Replacements in a minibinder against PTS cellobiose transporter subunit IIA

A methionine lies midway along a helix of the target, with a leucine one turn before it and an isoleucine one turn after, forming a hydrophobic strip with polar residues at either end. The target was subunit IIA of the PTS cellobiose transporter from Lactobacillales, and the binder was a 63-residue minibinder. All structures here were computed, and each effect on binding was judged from the modelled interface, with nothing measured.

Target sequence: MEMKLMEETENELLTVAMQIIIHAGNGRTKAQEAITAAKKMEFAAAKEHLKEAKENILLAHKAQTEVIQNEARGHNYESCLLFTHAQDHLMTITSEVNITRDLIDLFEIVSTR

Starting binder sequence: SSLDEVFRFLKDFIDKFRKNGKPTPEEAEKYYEELKKIASGLDKSVAKNVLQAFPEVVAFLSQ

Backbone model:
Amino acid sequence: MEMKLMEETENELLTVAMQIIIHAGNGRTKAQEAITAAKKMEFAAAKEHLKEAKENILLAHKAQTEVIQNEARGHNYESCLLFTHAQDHLMTITSEVNITRDLIDLFEIVSTR
Amino acid sequence: SSLDEVFRFLKDFIDKFRKNGKPTPEEAEKYYEELKKIASGLDKSVAKNVLQAFPEVVAFLSQ
Repeated sequence: MEMKLMEETENELLTVAMQIIIHAGNGRTKAQEAITAAKKMEFAAAKEHLKEAKENILLAHKAQTEVIQNEARGHNYESCLLFTHAQDHLMTITSEVNITRDLIDLFEIVSTR
Repeated sequence: SSLDEVFRFLKDFIDKFRKNGKPTPEEAEKYYEELKKIASGLDKSVAKNVLQAFPEVVAFLSQ
């Protein structure tokens, strides 16, 4: 029973890690589509892609937050390199999406004066 | 949704190979082909990201 509960907790962590990786990756893809649309001067489409990027980042953050709250009970972060990778991936992509939004906003201002 | 089906598939894969040791290359390929079928119902870009993430799970389970 106790050993089985520990295994289920570790598998939950791995499953959440995959949710983070996939949602963040989808967000990154949408940010790349936003830049592509902006380069074509399709700013309404670019902003819609940025909205989708933010929605995916939010889903990844929600999954991370749930696990972090549960891990405050003494579970070991070092025992799951995949989850550590997922967290790094999310932080990097979040910054990328934020920078992408700022670049598109600037490009719109410059190109549509 | 098809993405929920992907996550259920990945959970089942993790559960199986955490218990039974790491997947062989043949087992990983078999599951990858099944994941491709499940992901075929997703938007192309989402399916691409799903399929690109699968080797990371395999690499982790192979540690």

The starting binder met the target with its first and third helices. From helix 1, F7 lay against target Q19, I22 and H23, L10 against M18, K11 against T15, and I14 against N11 and L14. Binder D15 hydrogen-bonded to target N11, and R18 formed a salt bridge with E10. From helix 3, V46 rested on target N26, V50 and A53 on I22, V57 on M18, and F60 on L14 and L82. That helix also supplied hydrogen bonds, from N49 to the target's G25 backbone, N26 and T29, and from E56 to H85. Each new design was made from and compared with the best so far, called the working design.

The first design carried R18->L in helix 1, and its predicted binding was weaker. Besides pairing with target E10, the arginine had laid its long side chain against N11 and L14. The shorter, uncharged leucine found no lasting contact, so it seems to have given up those interactions with nothing in return. The starting sequence remained the working design.

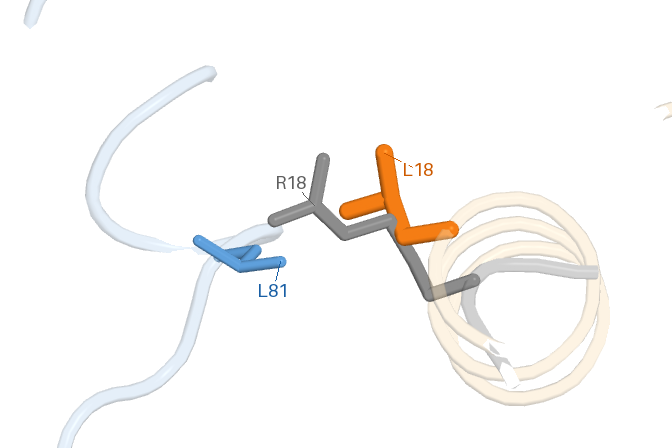
R18->L near target L81, with the old binder laid onto the new pose, the old side chain gray, the new one orange and the target residue blue. Only one of the repeated predictions is pictured each time, with dashes for its possible hydrogen bonds; the text follows the consensus of the predictions, so the two can differ.

With R18->L + N49->Q, the predicted effect was strongly negative. The binder could no longer be placed reliably on the target, so there were no new contacts to interpret. In helix 3, N49 had fitted against target G25 while hydrogen-bonding to its backbone and to N26 and T29. Glutamine carries the same amide one carbon farther out, which may have spoiled that close fit, although it was not tested apart from R18->L. The pair was dropped.

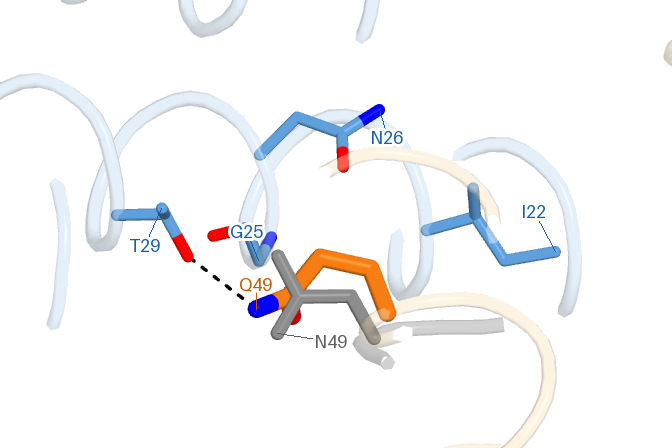
N49->Q with target I22, G25, N26 and T29.

I14->T, in helix 1, weakened predicted binding. Isoleucine had covered target N11 and L14, whereas threonine lay against M18. Other contacts disappeared too: binder R18 left target L14, binder A53 left I22, and binder E56 lost its hydrogen bond to H85. A smaller, partly polar side chain probably suited the hydrophobic strip less well, and the losses on helix 3 suggest that the effect spread across the interface. Isoleucine stayed.

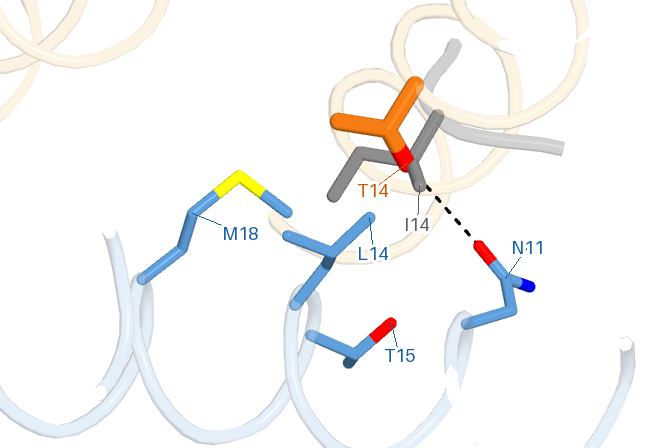
I14->T with target N11, L14, T15 and M18.

The next design made the replacement V57->L in helix 3, and predicted binding was much stronger. Both side chains rested on target M18, so the contact partners alone did not explain the gain. Leucine reaches farther than valine and may have fitted the flexible, nonpolar methionine more snugly. It is also generally more favorable in a helix. This became the working design.

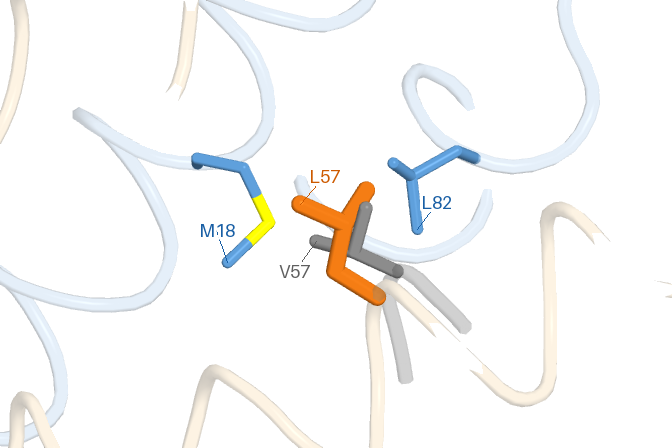
V57->L with target M18 and L82.

S45->N, near the start of helix 3, left predicted binding about the same. Serine had only grazed target T29 and E33, while asparagine settled against T29 and hydrogen-bonded to E33. A polar contact at the rim competes with water, which may be why the added bond brought no clear benefit. The replacement was not kept.

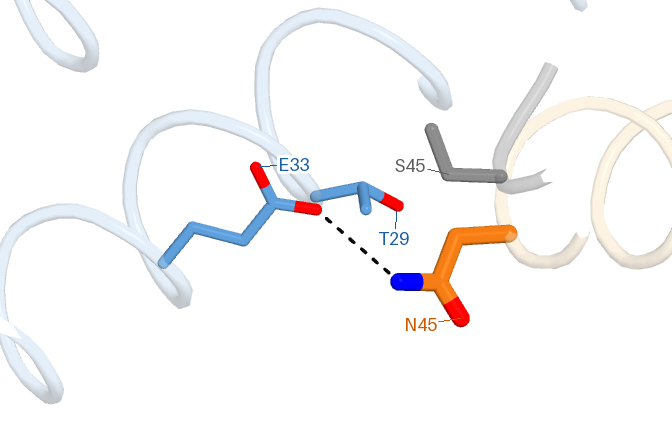
S45->N with target T29 and E33.

The predicted effect of R18->G + F60->Y was positive. Near the end of helix 3, the working design's phenylalanine had touched target L81 and L82, and tyrosine held these while also reaching L14. In helix 1, glycine gave up the salt bridge to target E10 and only brushed N11. Binder K19 came to rest on target E7, and binder D15 lost its hydrogen bond to N11.

An aromatic ring spanning the target's leucines is a plausible source of the gain, as is a small adjustment at the end of helix 1, but neither replacement was tested alone. The salt bridge was evidently dispensable in this combination. Both replacements joined L57 in the working design.

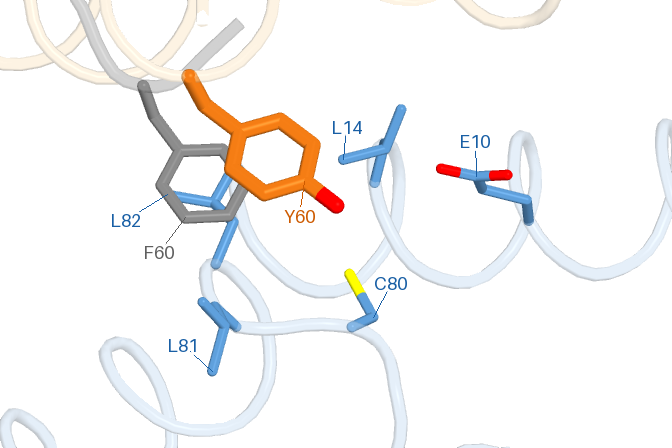
F60->Y with target E10, L14, C80, L81 and L82.

For D15->L in helix 1, the predicted effect was neutral. By this stage the aspartate made only glancing contact with target N11, and leucine did the same. With so little of either side chain engaged, the choice between charged and hydrophobic apparently mattered little. D15 was retained.

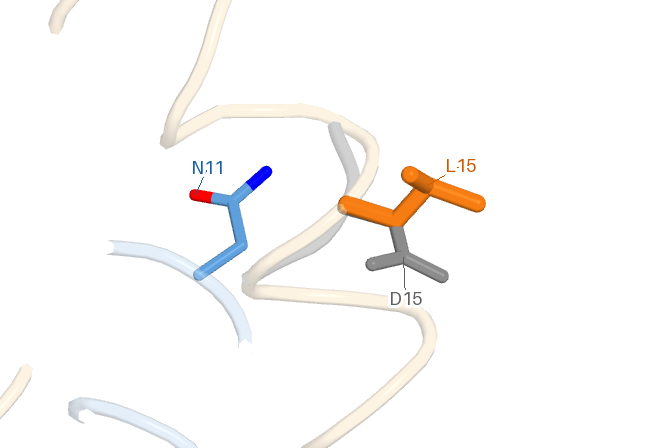
D15->L with target N11.

Predicted binding was essentially unchanged by S45->G. Serine's faint contact with target T29 and E33 gave way to similarly faint contact with N26 and T29, and binder D43 came close to the like-charged target E33. Together with the asparagine result, this suggested that the interface depended little on the side chain at binder position 45. Serine stayed in the working design.

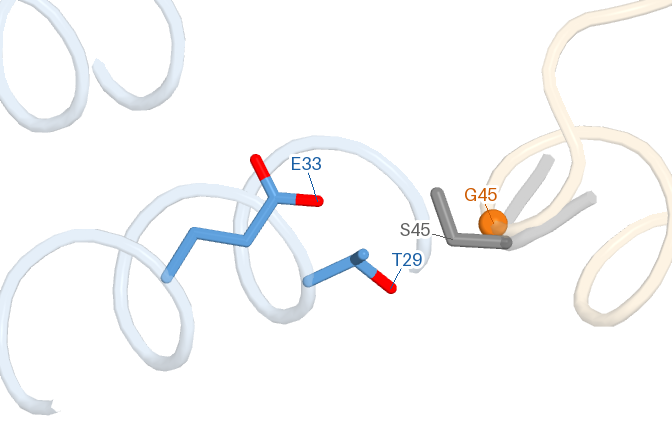
S45->G with target T29 and E33.

In the loop before helix 3, D43->E made no appreciable difference to predicted binding. Aspartate had no persistent partner on the target. The longer glutamate reached a salt bridge with target K30 but also sat near target E33, so attraction and repulsion may have roughly cancelled. It was not carried forward.

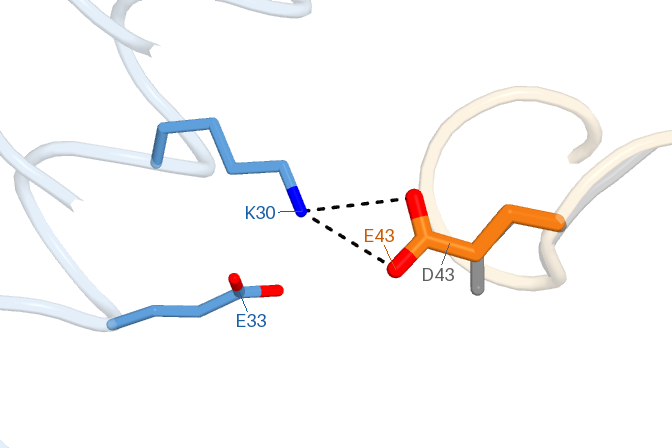
D43->E with target K30 and E33.

Combining N49->Y + E56->Q, both in helix 3, made predicted binding much weaker. Asparagine had sat on target G25 and hydrogen-bonded to N26. Tyrosine spread over I21, I22 and G25 and bonded to H89 instead. Glutamine at binder position 56 preserved the hydrogen bond to target H85, while binder S45 gained one to E33 and binder D43 drew near that same acidic residue.

The added contacts thus came with a poorer prediction. A bulky ring over the target's glycine, with the N26 bond lost, seems the likelier cause, but removing the charge at position 56 could have contributed. Neither replacement was kept.

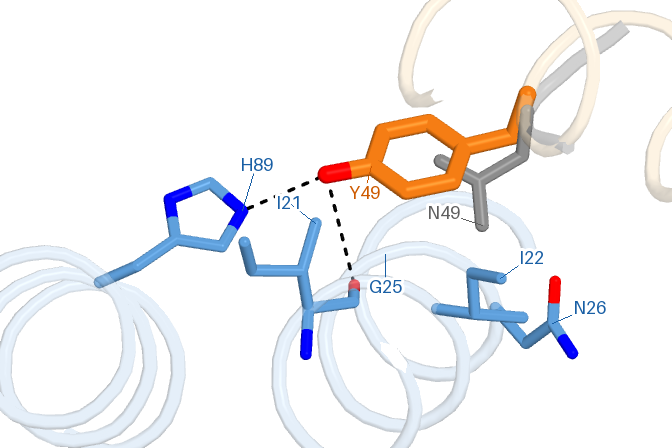
N49->Y with target I21, I22, G25, N26 and H89.

The design with Q52->D in helix 3 was predicted to bind about as well as the working design. Neither glutamine nor aspartate engaged the target consistently, so the new negative charge presumably lay clear of the interface. Q52 remained.

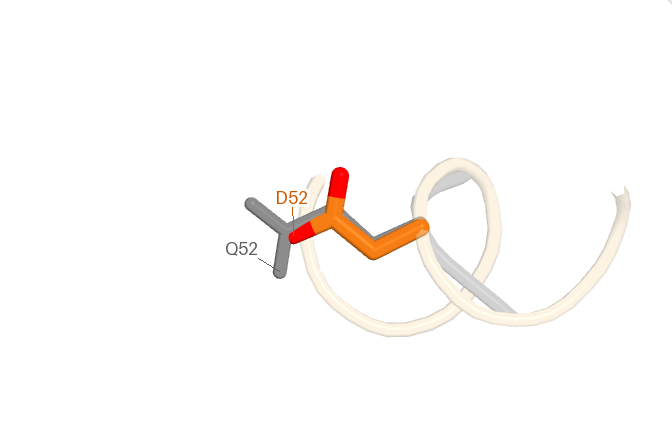
Q52->D, with no target residue near enough to be drawn.

D12->K, a charge reversal in helix 1, had a neutral predicted effect. The position had no stable contact with the target before or after, which probably explains why either charge was tolerated. The working design was left as it was.

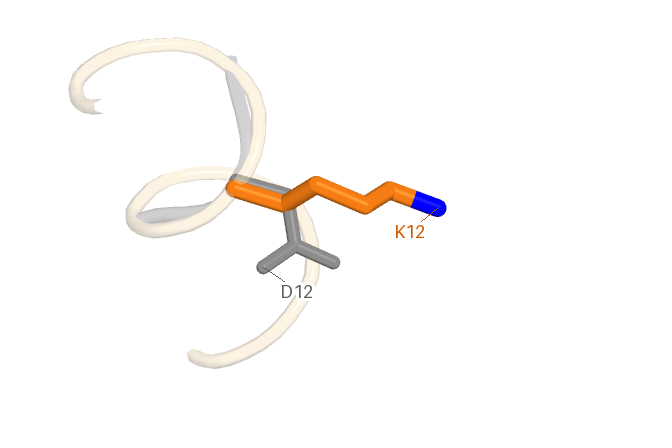
D12->K, with no target residue within drawing range.

G18->L + V46->E had a large negative predicted effect. The binder adopted a different pose, in which the leucine in helix 1 lay against target L81. In helix 3, valine had rested on target N26, but glutamate only skimmed I22. Putting a charge where a small nonpolar side chain had been seated may have unsettled that end of the interface, or the leucine may have favored the other pose. The two could not be separated, although every design with leucine at binder position 18 had weaker predicted binding. The pair was discarded.

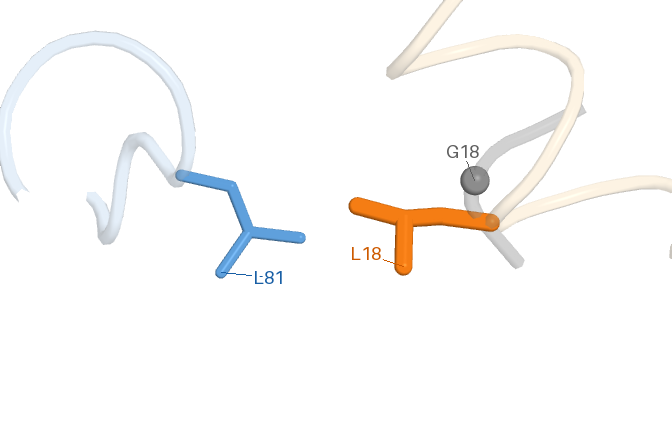
G18->L near target L81, with the old binder laid onto the new pose.

With S45->G + L61->F, at opposite ends of helix 3, predicted binding held roughly level. Glycine kept only a slight touch on target T29, while phenylalanine lay firmly against target L14, which the leucine had scarcely reached. Meanwhile binder Y60 lost target L81, binder K19 lost E7, and binder D43 approached the like charge of E33. The new packing may simply have been traded for old. Neither replacement was adopted.

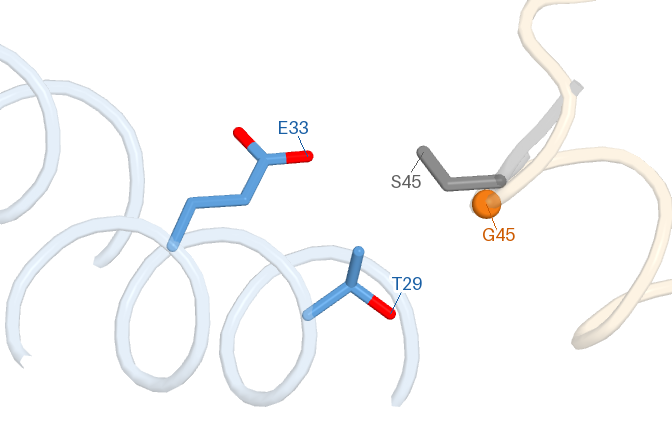
S45->G with target T29 and E33.

V50->A + E56->L, also in helix 3, produced no clear change in predicted binding. Alanine retained little of valine's contact with target I22, and leucine exchanged the hydrogen bond to target H85 for marginal contact with I21, L82 and H85. The contacts did not explain why these losses cost so little. The result did suggest that a charge at binder position 56 was not required, which pointed further toward tyrosine as the trouble in N49->Y + E56->Q. V50 and E56 stayed.

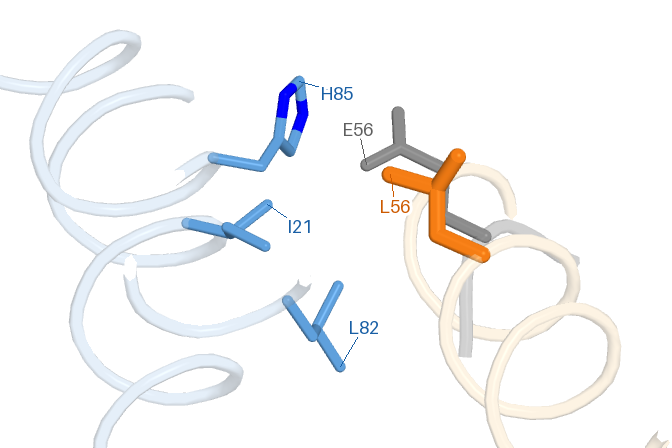
E56->L with target I21, L82 and H85.

For L3->N + N49->T, the predicted effect was negative. At the start of helix 1, leucine had lightly touched target I22, H23 and N26, and asparagine brushed only H23. Threonine at binder position 49 kept the hydrogen bond to target N26 and lay against I22, G25 and N26, while binder S45 settled onto T29. Keeping the N26 bond was therefore not enough. The branched threonine may have fitted less well than asparagine, or the loss of the nonpolar L3 may have mattered. The pair was not kept.

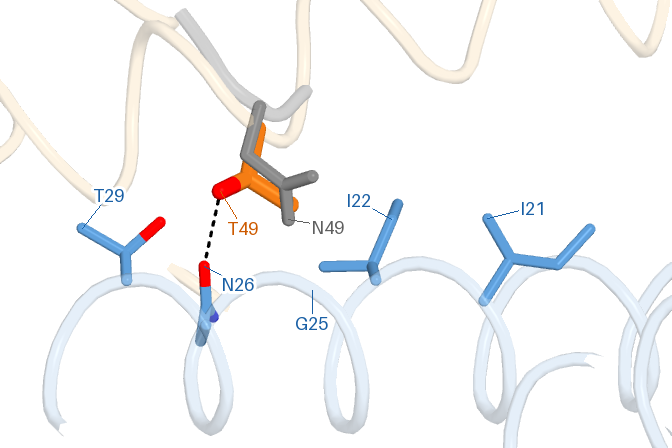
N49->T with target I21, I22, G25, N26 and T29.

The best design overall carried R18->G + V57->L + F60->Y. Its predicted binding was much stronger than that of the starting binder, and its interface was modelled with confidence.

Final binder sequence: SSLDEVFRFLKDFIDKFGKNGKPTPEEAEKYYEELKKIASGLDKSVAKNVLQAFPELVAYLSQ

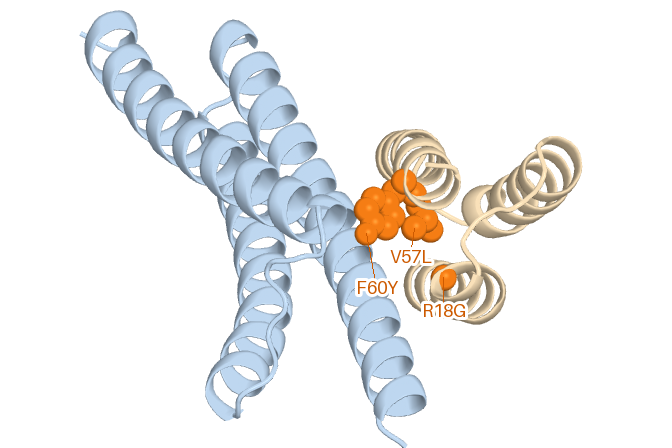
The whole final complex, with the target pale blue, the binder pale orange and the side chains that differ from the start as orange spheres.

The predictions favored a binder that covered the target's L14, M18 and I22, and the neighboring L81 and L82, with nonpolar side chains. The clearest preferences were for leucine over valine at binder position 57, against M18, and for isoleucine over threonine at position 14, against N11, L14 and T15. Tyrosine at binder position 60, across the target's leucines, was favored in combination with glycine at 18. Binder F7, L10 and A53 completed the cover but were never varied.

Around target G25 and N26, the predictions favored keeping the compact, hydrogen-bonding asparagine at binder position 49 and valine at 46, though both were changed only in paired replacements. They argued against leucine at binder position 18 and, with that same caution, against glutamine, tyrosine or threonine at 49, glutamate at 46 and asparagine at 3. Binder positions 12, 15, 43, 45, 50, 52, 56 and 61 tolerated what was tried, and new polar contacts to target K30 and E33 brought no predicted gain. Fit along the hydrophobic strip appeared to matter more than added bonds at its rim.